The target was Antirepressor, from Clostridium; the chain modelled may be one domain of it.
Target sequence: MKELQVLNNKNLTLESTEVSEMTGKEHKNLMRDIRNYVGILEGSNLSSHDYFIESTYINSQNKEQPCYLLTKMGCEMVANKMTGKKGVLFTAKYVKRFNQIEQNELPKISTELRAILMLDNKTIEIEEKVTNLENNIPLFNVECKELQALVRKIGIKTLGGYKTPAYNDRSLRTKVYTDIQHQLKREFGVTRYEAIKRKQLDKAKEILVSYTVPVYLKEEIFNTNNQEEWEC
Starting design, a 74-residue minibinder: MSDEELFEKLEEAIKKKDPEEGLRILRIFAKRLFKRRKSKAKSGESVLEETKKLRRLKRFFLKVMAIIRRKKRQ

The predicted pose of the binder on its target:
Amino acid sequence: MKELQVLNNKNLTLESTEVSEMTGKEHKNLMRDIRNYVGILEGSNLSSHDYFIESTYINSQNKEQPCYLLTKMGCEMVANKMTGKKGVLFTAKYVKRFNQIEQNELPKISTELRAILMLDNKTIEIEEKVTNLENNIPLFNVECKELQALVRKIGIKTLGGYKTPAYNDRSLRTKVYTDIQHQLKREFGVTRYEAIKRKQLDKAKEILVSYTVPVYLKEEIFNTNNQEEWEC
Amino acid sequence: MSDEELFEKLEEAIKKKDPEEGLRILRIFAKRLFKRRKSKAKSGESVLEETKKLRRLKRFFLKVMAIIRRKKRQ
């Protein structure tokens, strides 16, 4: 069963050099008019890219020159500023040209290229907003577990390893882990390390890797790990 | 080939008025970007970079189509 697909043709465009020919306007004059329209649209918080897209073309002297690509909405705006017979004729021409493109050119375009034409500014704006929200929310459970694992790893290293007297001293072990978490929380101004933002995760890991135990705990660790020497 | 190298080759194709080469690169690059975007979406990673590159690629596609239409008018 074949679904009928409505193709969004809002993104099809005509080059301003072609529009210049259709209107009878010199391209230089058309470019001036379009720049004015873009300035008005941007000053009014309207998306100018729905009408006019900045581009370039290669002229007869093989030099790159500025132009615009005009959507149907852009062509309509140009037509609305024209009067009389010229406006009617231009409207007939650009409507016919867009219909020819839809009927004769679009069916020949690959799936990937048709998908590009379906993209719009709203999609990009939504992706930006989603990314910003993700970066500013607290850590997910799995990210919290990653930090907890790193804290444990650094604590074991600081205490001298799994099988040392300092690691097996519950009070001393707790002091070291508490200090590691306190240093981390101070750096981000949070009361719980779960409140660290996702954008801060890499920095948090960097701080943990560079952890330096306070002098008084360093001495206590050293003394505890050398306790067998004194008892013998 | 890097993404930026592919954009540079698209610029060259447009400058040479070679729409066949332009379309060839566009198809390859679009396929790469949509595949990467789909993979990142599935794993919960941000797709913003790929989406921005696809918008940039759309502008190149519109230029290539303009070259084709200009040649047909001639």
């Amino acid at each position: 069963m074949k679904e009928l697909q409505v193709l969004n043709n809002k993104n099809l465009t005509l080059e301003s050099t072609e529009v210049s020919e259709m209107t009878g306007k010199e391209h230089k004059n058309l470019m001036r008019d379009i720049r004015n329209y873009v300035g008005i649209l941007e000053g009014s918080n309207l998306s100018s890219h729905d009408y006019f897209i900045e581009s370039t073309y290669i002229n007869s002297q093989n030099k790159e020159q500025p132009c615009y690509l005009l959507t149907k909405m852009g062509c309509e705006m140009v037509a609305n500023k024209m009067t009389g017979k010229k406006g009617v004729l231009f409207t007939a021409k650009y409507v016919k040209r867009f219909n020819q493109i839809e009927q004769n050119e679009l069916p020949k375009i690959s799936t990937e290229l048709r998908a590009i034409l379906m993209l719009d500014n709203k999609t990009i704006e939504i992706e930006e907003k989603v990314t910003n929200l993700e970066n500013n929310i607290p850590l997910f459970n799995v990210e919290c577990k990653e930090l907890q694992a790193l804290v444990r790893k650094i604590g074991i290293k600081t205490l001298g390893g799994y099988k040392t007297p300092a690691y097996n001293d519950r009070s001393l072990r707790t002091k070291v882990y508490t200090d590691i978490q306190h240093q981390l929380k101070r750096e981000f101004g949070v009361t719980r390390y779960e409140a660290i933002k996702r954008k801060q995760l890499d920095k948090a890991k960097e701080i943990l890797v560079s952890y330096t135990v306070p002098v008084y705990l360093k001495e206590e660790i050293f003394n505890t790990n050398n306790q067998e020497e004194w008892e013998c | 080939m890097s993404d930026e190298e592919l954009f540079e080759k698209l610029e060259e194709a447009i400058k040479k008025k070679d729409p066949e080469e332009g379309l060839r690169i566009l198809r390859i690059f679009a396929k790469r970007l949509f595949k990467r975007r789909k993979s990142k979406a599935k794993s919960g990673e941000s797709v913003l970079e790929e989406t921005k590159k696809l918008r940039r690629l759309k502008r190149f596609f519109l230029k290539v189509m303009a070259i084709i239409r200009r040649k047909k008018r001639q």
Every structure described here was a computed model, and whether a swap raised, lowered or preserved binding was likewise judged by computation, not by measurement.

Glutamate in place of Lys15 together with arginine in place of Leu57 was predicted to make binding much weaker than in the starting design, which remained the incumbent. Lys15, on the binder's first helix, had only grazed the target's Ile58 and Asn62. Leu57, on the third helix, had packed against the target's Ile116. The model found no credible placement for the changed binder, so its new contacts could not be read. A charged side chain facing Ile116 was probably unfavorable, though the two swaps were not separated.

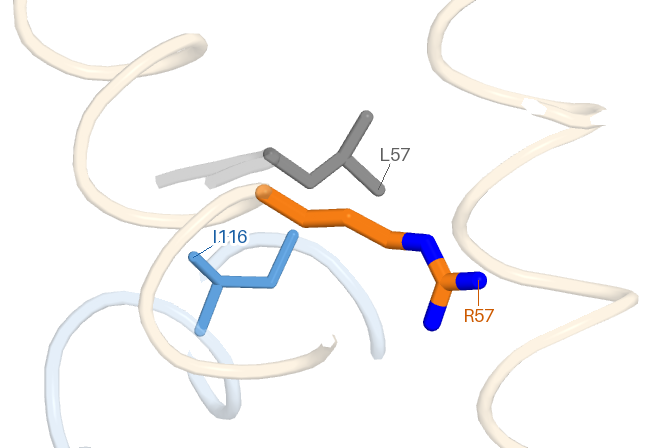
Arginine in place of Leu57, laid onto the earlier design's pose, with the old side chain gray, the new one orange and the target's Ile116 blue. Only one of the repeated predictions is pictured each time, with dashes for its possible hydrogen bonds; the discussion ignores those that don't recur across predictions.

Entry: lysine in place of Arg37, methionine in place of Leu48 and glutamate in place of Arg73, binder against the target; a predicted regression from the incumbent, which was kept. Arg37 had formed a salt bridge with the target's Glu127, Leu48 had packed on Glu127, Glu128 and Thr131, and Arg73 had paired with Glu18 and Glu21. No reliable pose was returned. Glutamate at 73 would have put negative charge beside two target glutamates, a likely penalty, but the share of each swap was unknown.

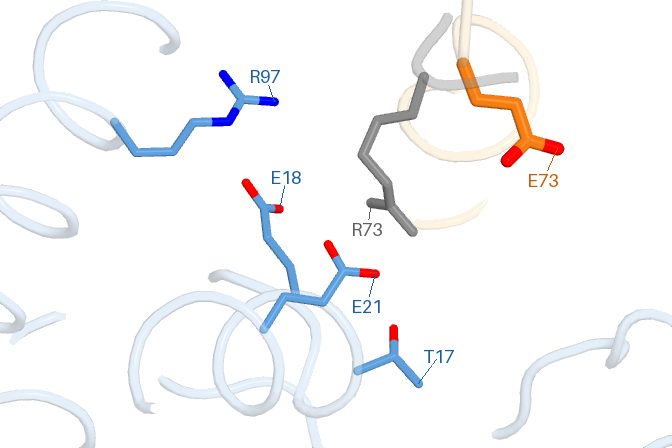
Glutamate in place of Arg73, with the target's Thr17, Glu18, Glu21 and Arg97.

Tyrosine in place of Phe34 and glutamine in place of Ser46 probably impaired binding, by the computed ranking, and the incumbent stood. Phe34, on the second helix, had packed on the target's Ala115 and Ile116; Ser46, at the start of the third, had hydrogen-bonded to Thr131. The altered binder could not be placed with confidence. Tyrosine's added hydroxyl may have suited the greasy surface at Ala115 and Ile116 poorly, but the longer side chain at 46 could equally have contributed.

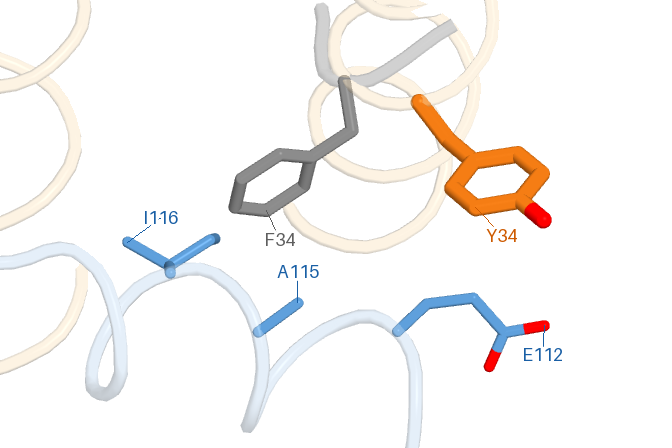
Tyrosine in place of Phe34, with the target's Glu112, Ala115 and Ile116.

The design with asparagine in place of Lys15, methionine in place of Arg55 and aspartate in place of Lys58 was assessed; the binder was predicted to underperform the incumbent, which was retained. Arg55 had packed on the target's Ile124. Lys58 had lain against Ile116 while its side chain hydrogen-bonded to the backbone of Leu119. The pose was again unreliable. Aspartate is shorter than lysine and opposite in charge, so it probably could not replace those contacts, although three swaps had been made at once.

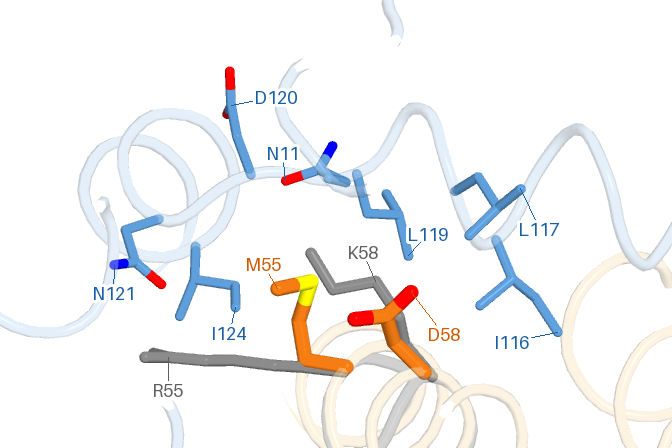
Methionine in place of Arg55 and aspartate in place of Lys58, laid onto the earlier design's pose, with the target's Asn11, Ile116, Leu117, Leu119, Asp120, Asn121 and Ile124.

Carrying alanine in place of Lys38, aspartate in place of Ser43 and glutamine in place of Arg55, the binder was predicted to bind better than the incumbent, and it became the new one. Positions 38 and 43 had no steady target contact before or after. Gln55 still packed on the target's Ile124, as Arg55 had. Elsewhere, Met65 lost its packing on Glu105 and Arg70 its hydrogen bond to Thr17. These contacts did not explain the predicted gain.

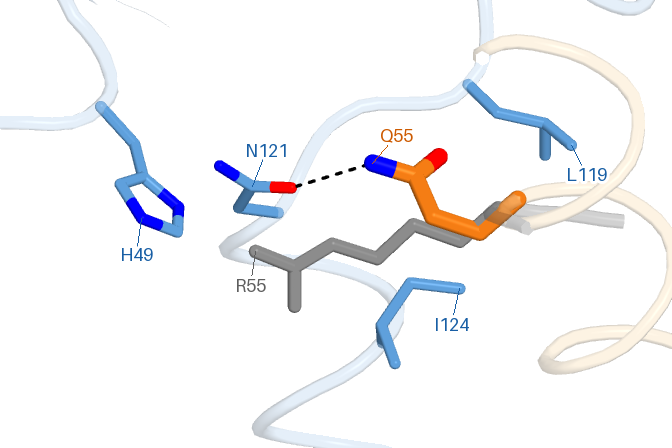
Glutamine in place of Arg55, with the target's His49, Leu119, Asn121 and Ile124.

With arginine in place of Leu23 and asparagine in place of Arg69 in the sequence, affinity was predicted to be much lower, and the incumbent was unchanged. Leu23 had only brushed the target's Leu113. Arg69, near the end of the third helix, had done far more: its side chain hydrogen-bonded to the backbone of Thr13, packed on Ile101 and formed a salt bridge with Glu105, despite the nearby positive charge of Arg97. No trustworthy pose emerged. Asparagine carries no charge and could not have kept the salt bridge, a plausible part of the predicted loss.

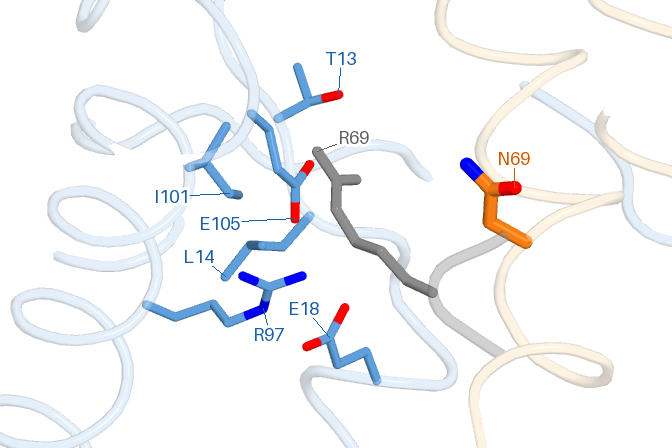
Asparagine in place of Arg69, laid onto the earlier design's pose, with the target's Thr13, Leu14, Glu18, Arg97, Ile101 and Glu105.

Tyrosine in place of Arg59 and leucine in place of Met65 were predicted to make binding stronger, and this design became the incumbent. Arg59 had merely skimmed the target's His49 and Ile53; Tyr59 hydrogen-bonded to His49 and packed on Ile53. Met65 had touched Glu105 lightly, and Leu65 held no steady contact. Gly44 gained a hydrogen bond from its backbone to Thr131, and Glu45 packed on the same residue. An aromatic ring with a polar hydroxyl plausibly suited the pairing of His49 and Ile53 better than arginine did.

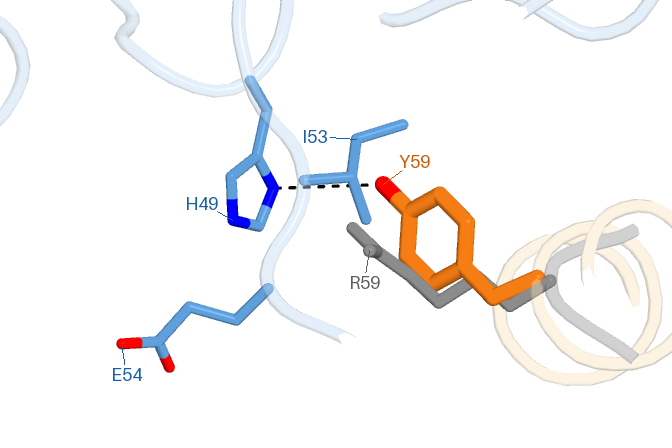
Tyrosine in place of Arg59, with the target's His49, Ile53 and Glu54.

Entry: glutamine in place of Leu48, arginine in place of Gln55 and asparagine in place of Phe61, binder against the target; a large predicted regression from the incumbent, which was kept. Leu48 had packed on the target's Glu127 and Glu128. Gln55 had hydrogen-bonded to Asn121 and packed on Ile124. Phe61 had sat against Ile109, Leu113 and Leu117. No dependable pose was obtained. Polar asparagine was probably a poor match for those three greasy residues, though its effect was not isolated.

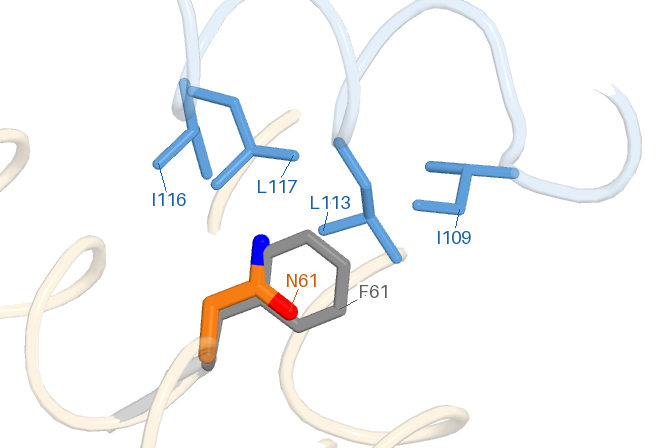
Asparagine in place of Phe61, laid onto the earlier design's pose, with the target's Ile109, Leu113, Ile116 and Leu117.

Leucine in place of Phe34 and leucine in place of Phe61 probably improved binding, on the computed ranking, and the incumbent was replaced. Leu34 exchanged packing on the target's Ala115 and Ile116 for packing on Glu112. Leu61 kept Leu113 and Leu117 and took up Ile116 in place of Ile109. Around them, Tyr59 now also packed on His49 and Leu62 on Thr13, while Lys17 lost its hydrogen bond to the backbone of Asn59. Leucine at 61 preserved the greasy match, but the contacts did not show which swap helped.

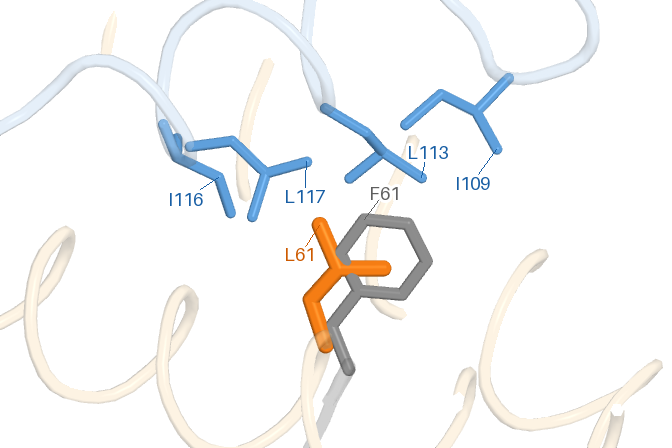
Leucine in place of Phe61, with the target's Ile109, Leu113, Ile116 and Leu117.

The design with tyrosine in place of Leu34, phenylalanine in place of Leu62 and arginine in place of Lys63 was assessed; the binder was predicted to underperform the incumbent by a wide margin, and was set aside. The new side chains all made contact: Tyr34 with the target's Ala115, Phe62 with Asn11, Leu12, Thr13 and Leu117, and Arg63 through hydrogen bonds to Thr56. However, Tyr59 lost its contacts with His49, and Arg69 its hydrogen bond to the backbone of Thr13. Those losses may have mattered, but the contacts alone did not account for so large a predicted drop.

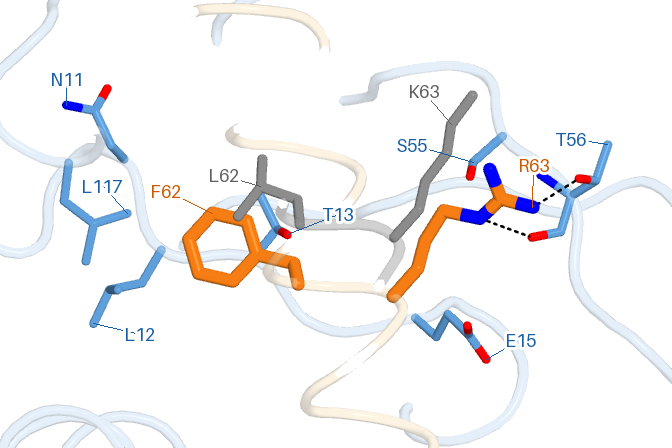
Phenylalanine in place of Leu62 and arginine in place of Lys63, with the target's Asn11, Leu12, Thr13, Glu15, Ser55, Thr56 and Leu117.

Carrying asparagine in place of Lys17, alanine in place of Leu26 and methionine in place of Leu54, the binder was predicted to bind better than the incumbent, and took its place. Asn17 gave up packing on the target's Ile58, and Ala26 only grazed Leu113, where Leu26 had packed. Met54 packed on Ile116, which Leu54 had scarcely reached. Lys58 gained a hydrogen bond to Asn121, and Leu65 packed on Leu117. Methionine's flexible, greasy side chain may have helped at Ile116; the three swaps were not tested apart.

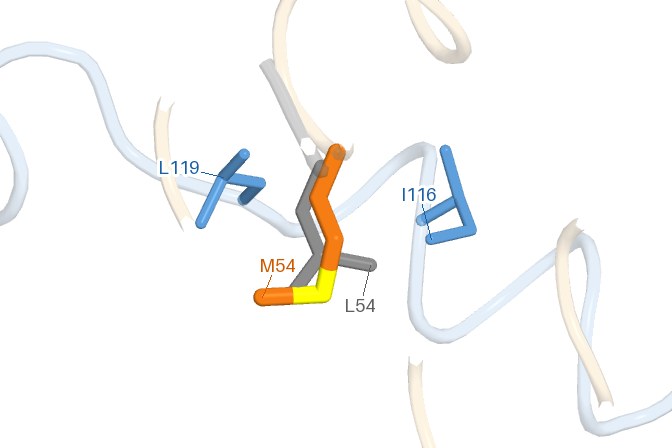
Methionine in place of Leu54, with the target's Ile116 and Leu119.

With arginine in place of Tyr59 and lysine in place of Arg69 in the sequence, affinity was predicted to be much lower, and the incumbent stayed. Arg59 had no steady contact, whereas Tyr59 had hydrogen-bonded to the target's His49 and packed on His49 and Ile53. Lys69 kept the hydrogen bond to the backbone of Thr13 and the packing on Ile101, but lost the salt bridge with Glu105. The loss of both sets of contacts plausibly explained the predicted fall, without showing which weighed more.

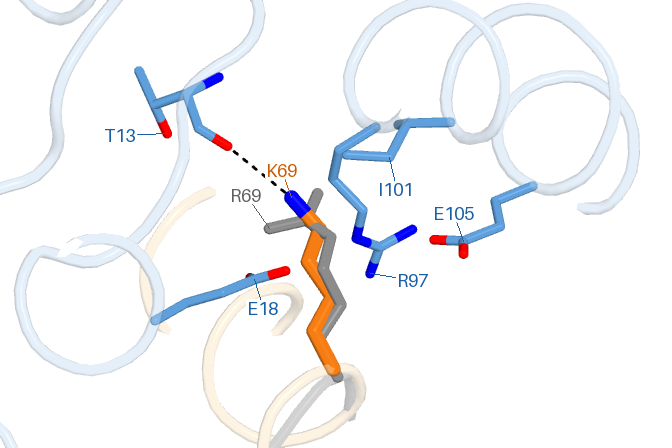
Lysine in place of Arg69, with the target's Thr13, Glu18, Arg97, Ile101 and Glu105.

Glutamate in place of Lys58, valine in place of Leu62 and glutamate in place of Arg69 were predicted to make binding much weaker, and the incumbent was kept. Lys58 had hydrogen-bonded to the target's Asn11, Asn121 and the backbone of Leu119; Leu62 had packed on Thr13 and Leu117; Arg69 had paired with Glu105. No convincing pose was found. Glutamate at 69 would probably have been repelled by Glu105, but the other swaps could also have contributed.

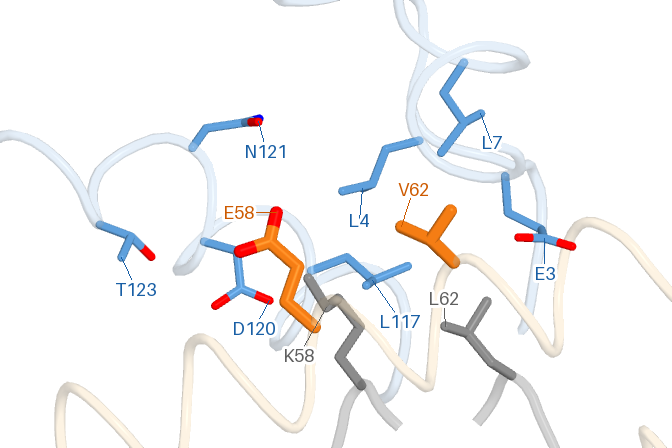
Glutamate in place of Lys58 and valine in place of Leu62, with the target's Glu3, Leu4, Leu7, Leu117, Asp120, Asn121 and Thr123.

Entry: aspartate in place of Arg27, alanine in place of Leu34 and phenylalanine in place of Glu45, binder against the target; no appreciable predicted change from the incumbent, which was retained. Asp27 hydrogen-bonded to the target's Ser110 and packed on Leu113, where Arg27 had packed on Ser110. Ala34 only skimmed Glu112, having lost Leu34's packing there and on Ala115. Phe45 found no steady contact. Gains at 27 may have offset losses at 34, but this was not resolved.

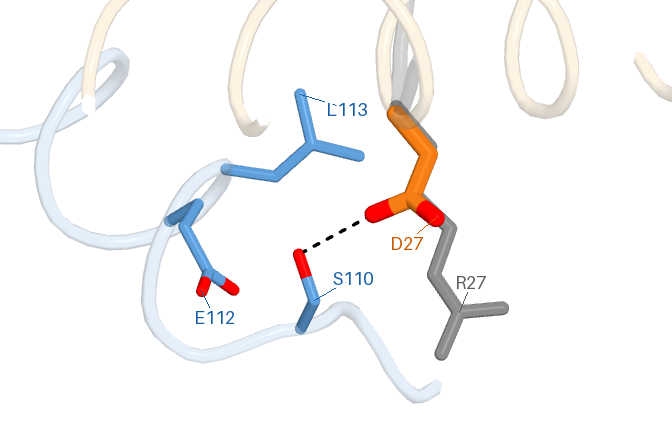
Aspartate in place of Arg27, with the target's Ser110, Glu112 and Leu113.

Alanine in place of Leu48 and methionine in place of Gln55 probably made no real difference to binding, by the computed ranking, and the incumbent was not replaced. Ala48 kept packing on the target's Glu127 but lost Glu128 and Thr131. Met55 gave up the hydrogen bond to Asn121 and packed instead on Leu119, Asp120, Asn121 and Ile124. The broader packing at 55 may have balanced what was lost.

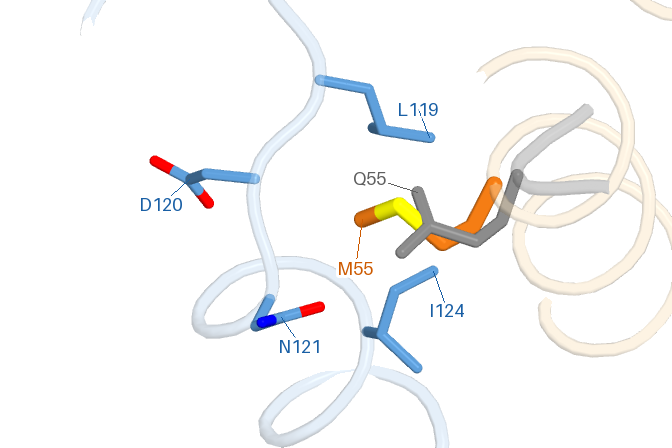
Methionine in place of Gln55, with the target's Leu119, Asp120, Asn121 and Ile124.

The best design overall was therefore the one that had brought in Asn17, Ala26 and Met54, on top of the earlier accepted swaps. It was predicted to bind far better than the starting design.
Final design: MSDEELFEKLEEAIKKNDPEEGLRIARIFAKRLLKRRASKAKDGESVLEETKKMQRLKYFLLKVLAIIRRKKRQ

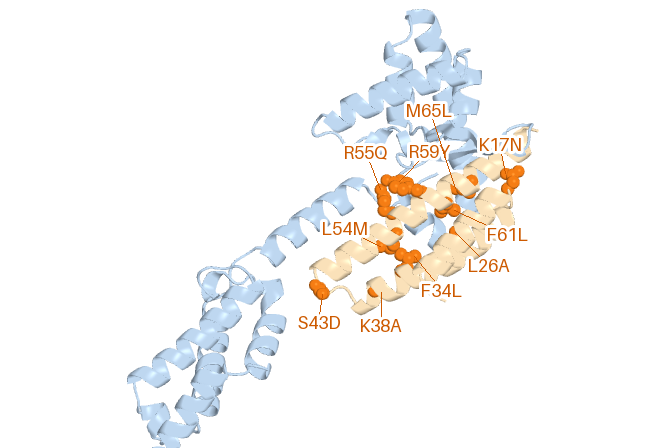
The whole final complex, with the target pale blue, the binder pale orange and the side chains that differ from the start shown as orange spheres.

Taken together, the predictions favored a binder whose third helix carried most of the interface. Positions 54, 57, 61 and 62 faced a greasy strip around the target's Ile116, Leu113 and Leu117 and called for greasy side chains: arginine at 57 and asparagine at 61 appeared only in designs predicted to bind much more weakly, as did both phenylalanine and valine at 62. Position 59 favored tyrosine against His49 and Ile53; arginine there was predicted to be poorer in both comparisons, each made alongside another swap. Positions 37, 69, 70 and 73 met target glutamates and suited positive charge. At 69, asparagine, lysine and glutamate all accompanied large predicted losses, which favored arginine specifically. Lys58 was best left alone, since both acidic replacements came in designs predicted to bind less well. Position 55 accepted glutamine and, in one pairing, methionine. Position 34 tolerated phenylalanine, leucine and perhaps alanine, but both designs with tyrosine there were predicted to be worse. The main things to avoid were negative charge facing the target's glutamates and polar or charged groups against its greasy strip. Because every design combined swaps, these remained predicted preferences, not proven effects of single residues.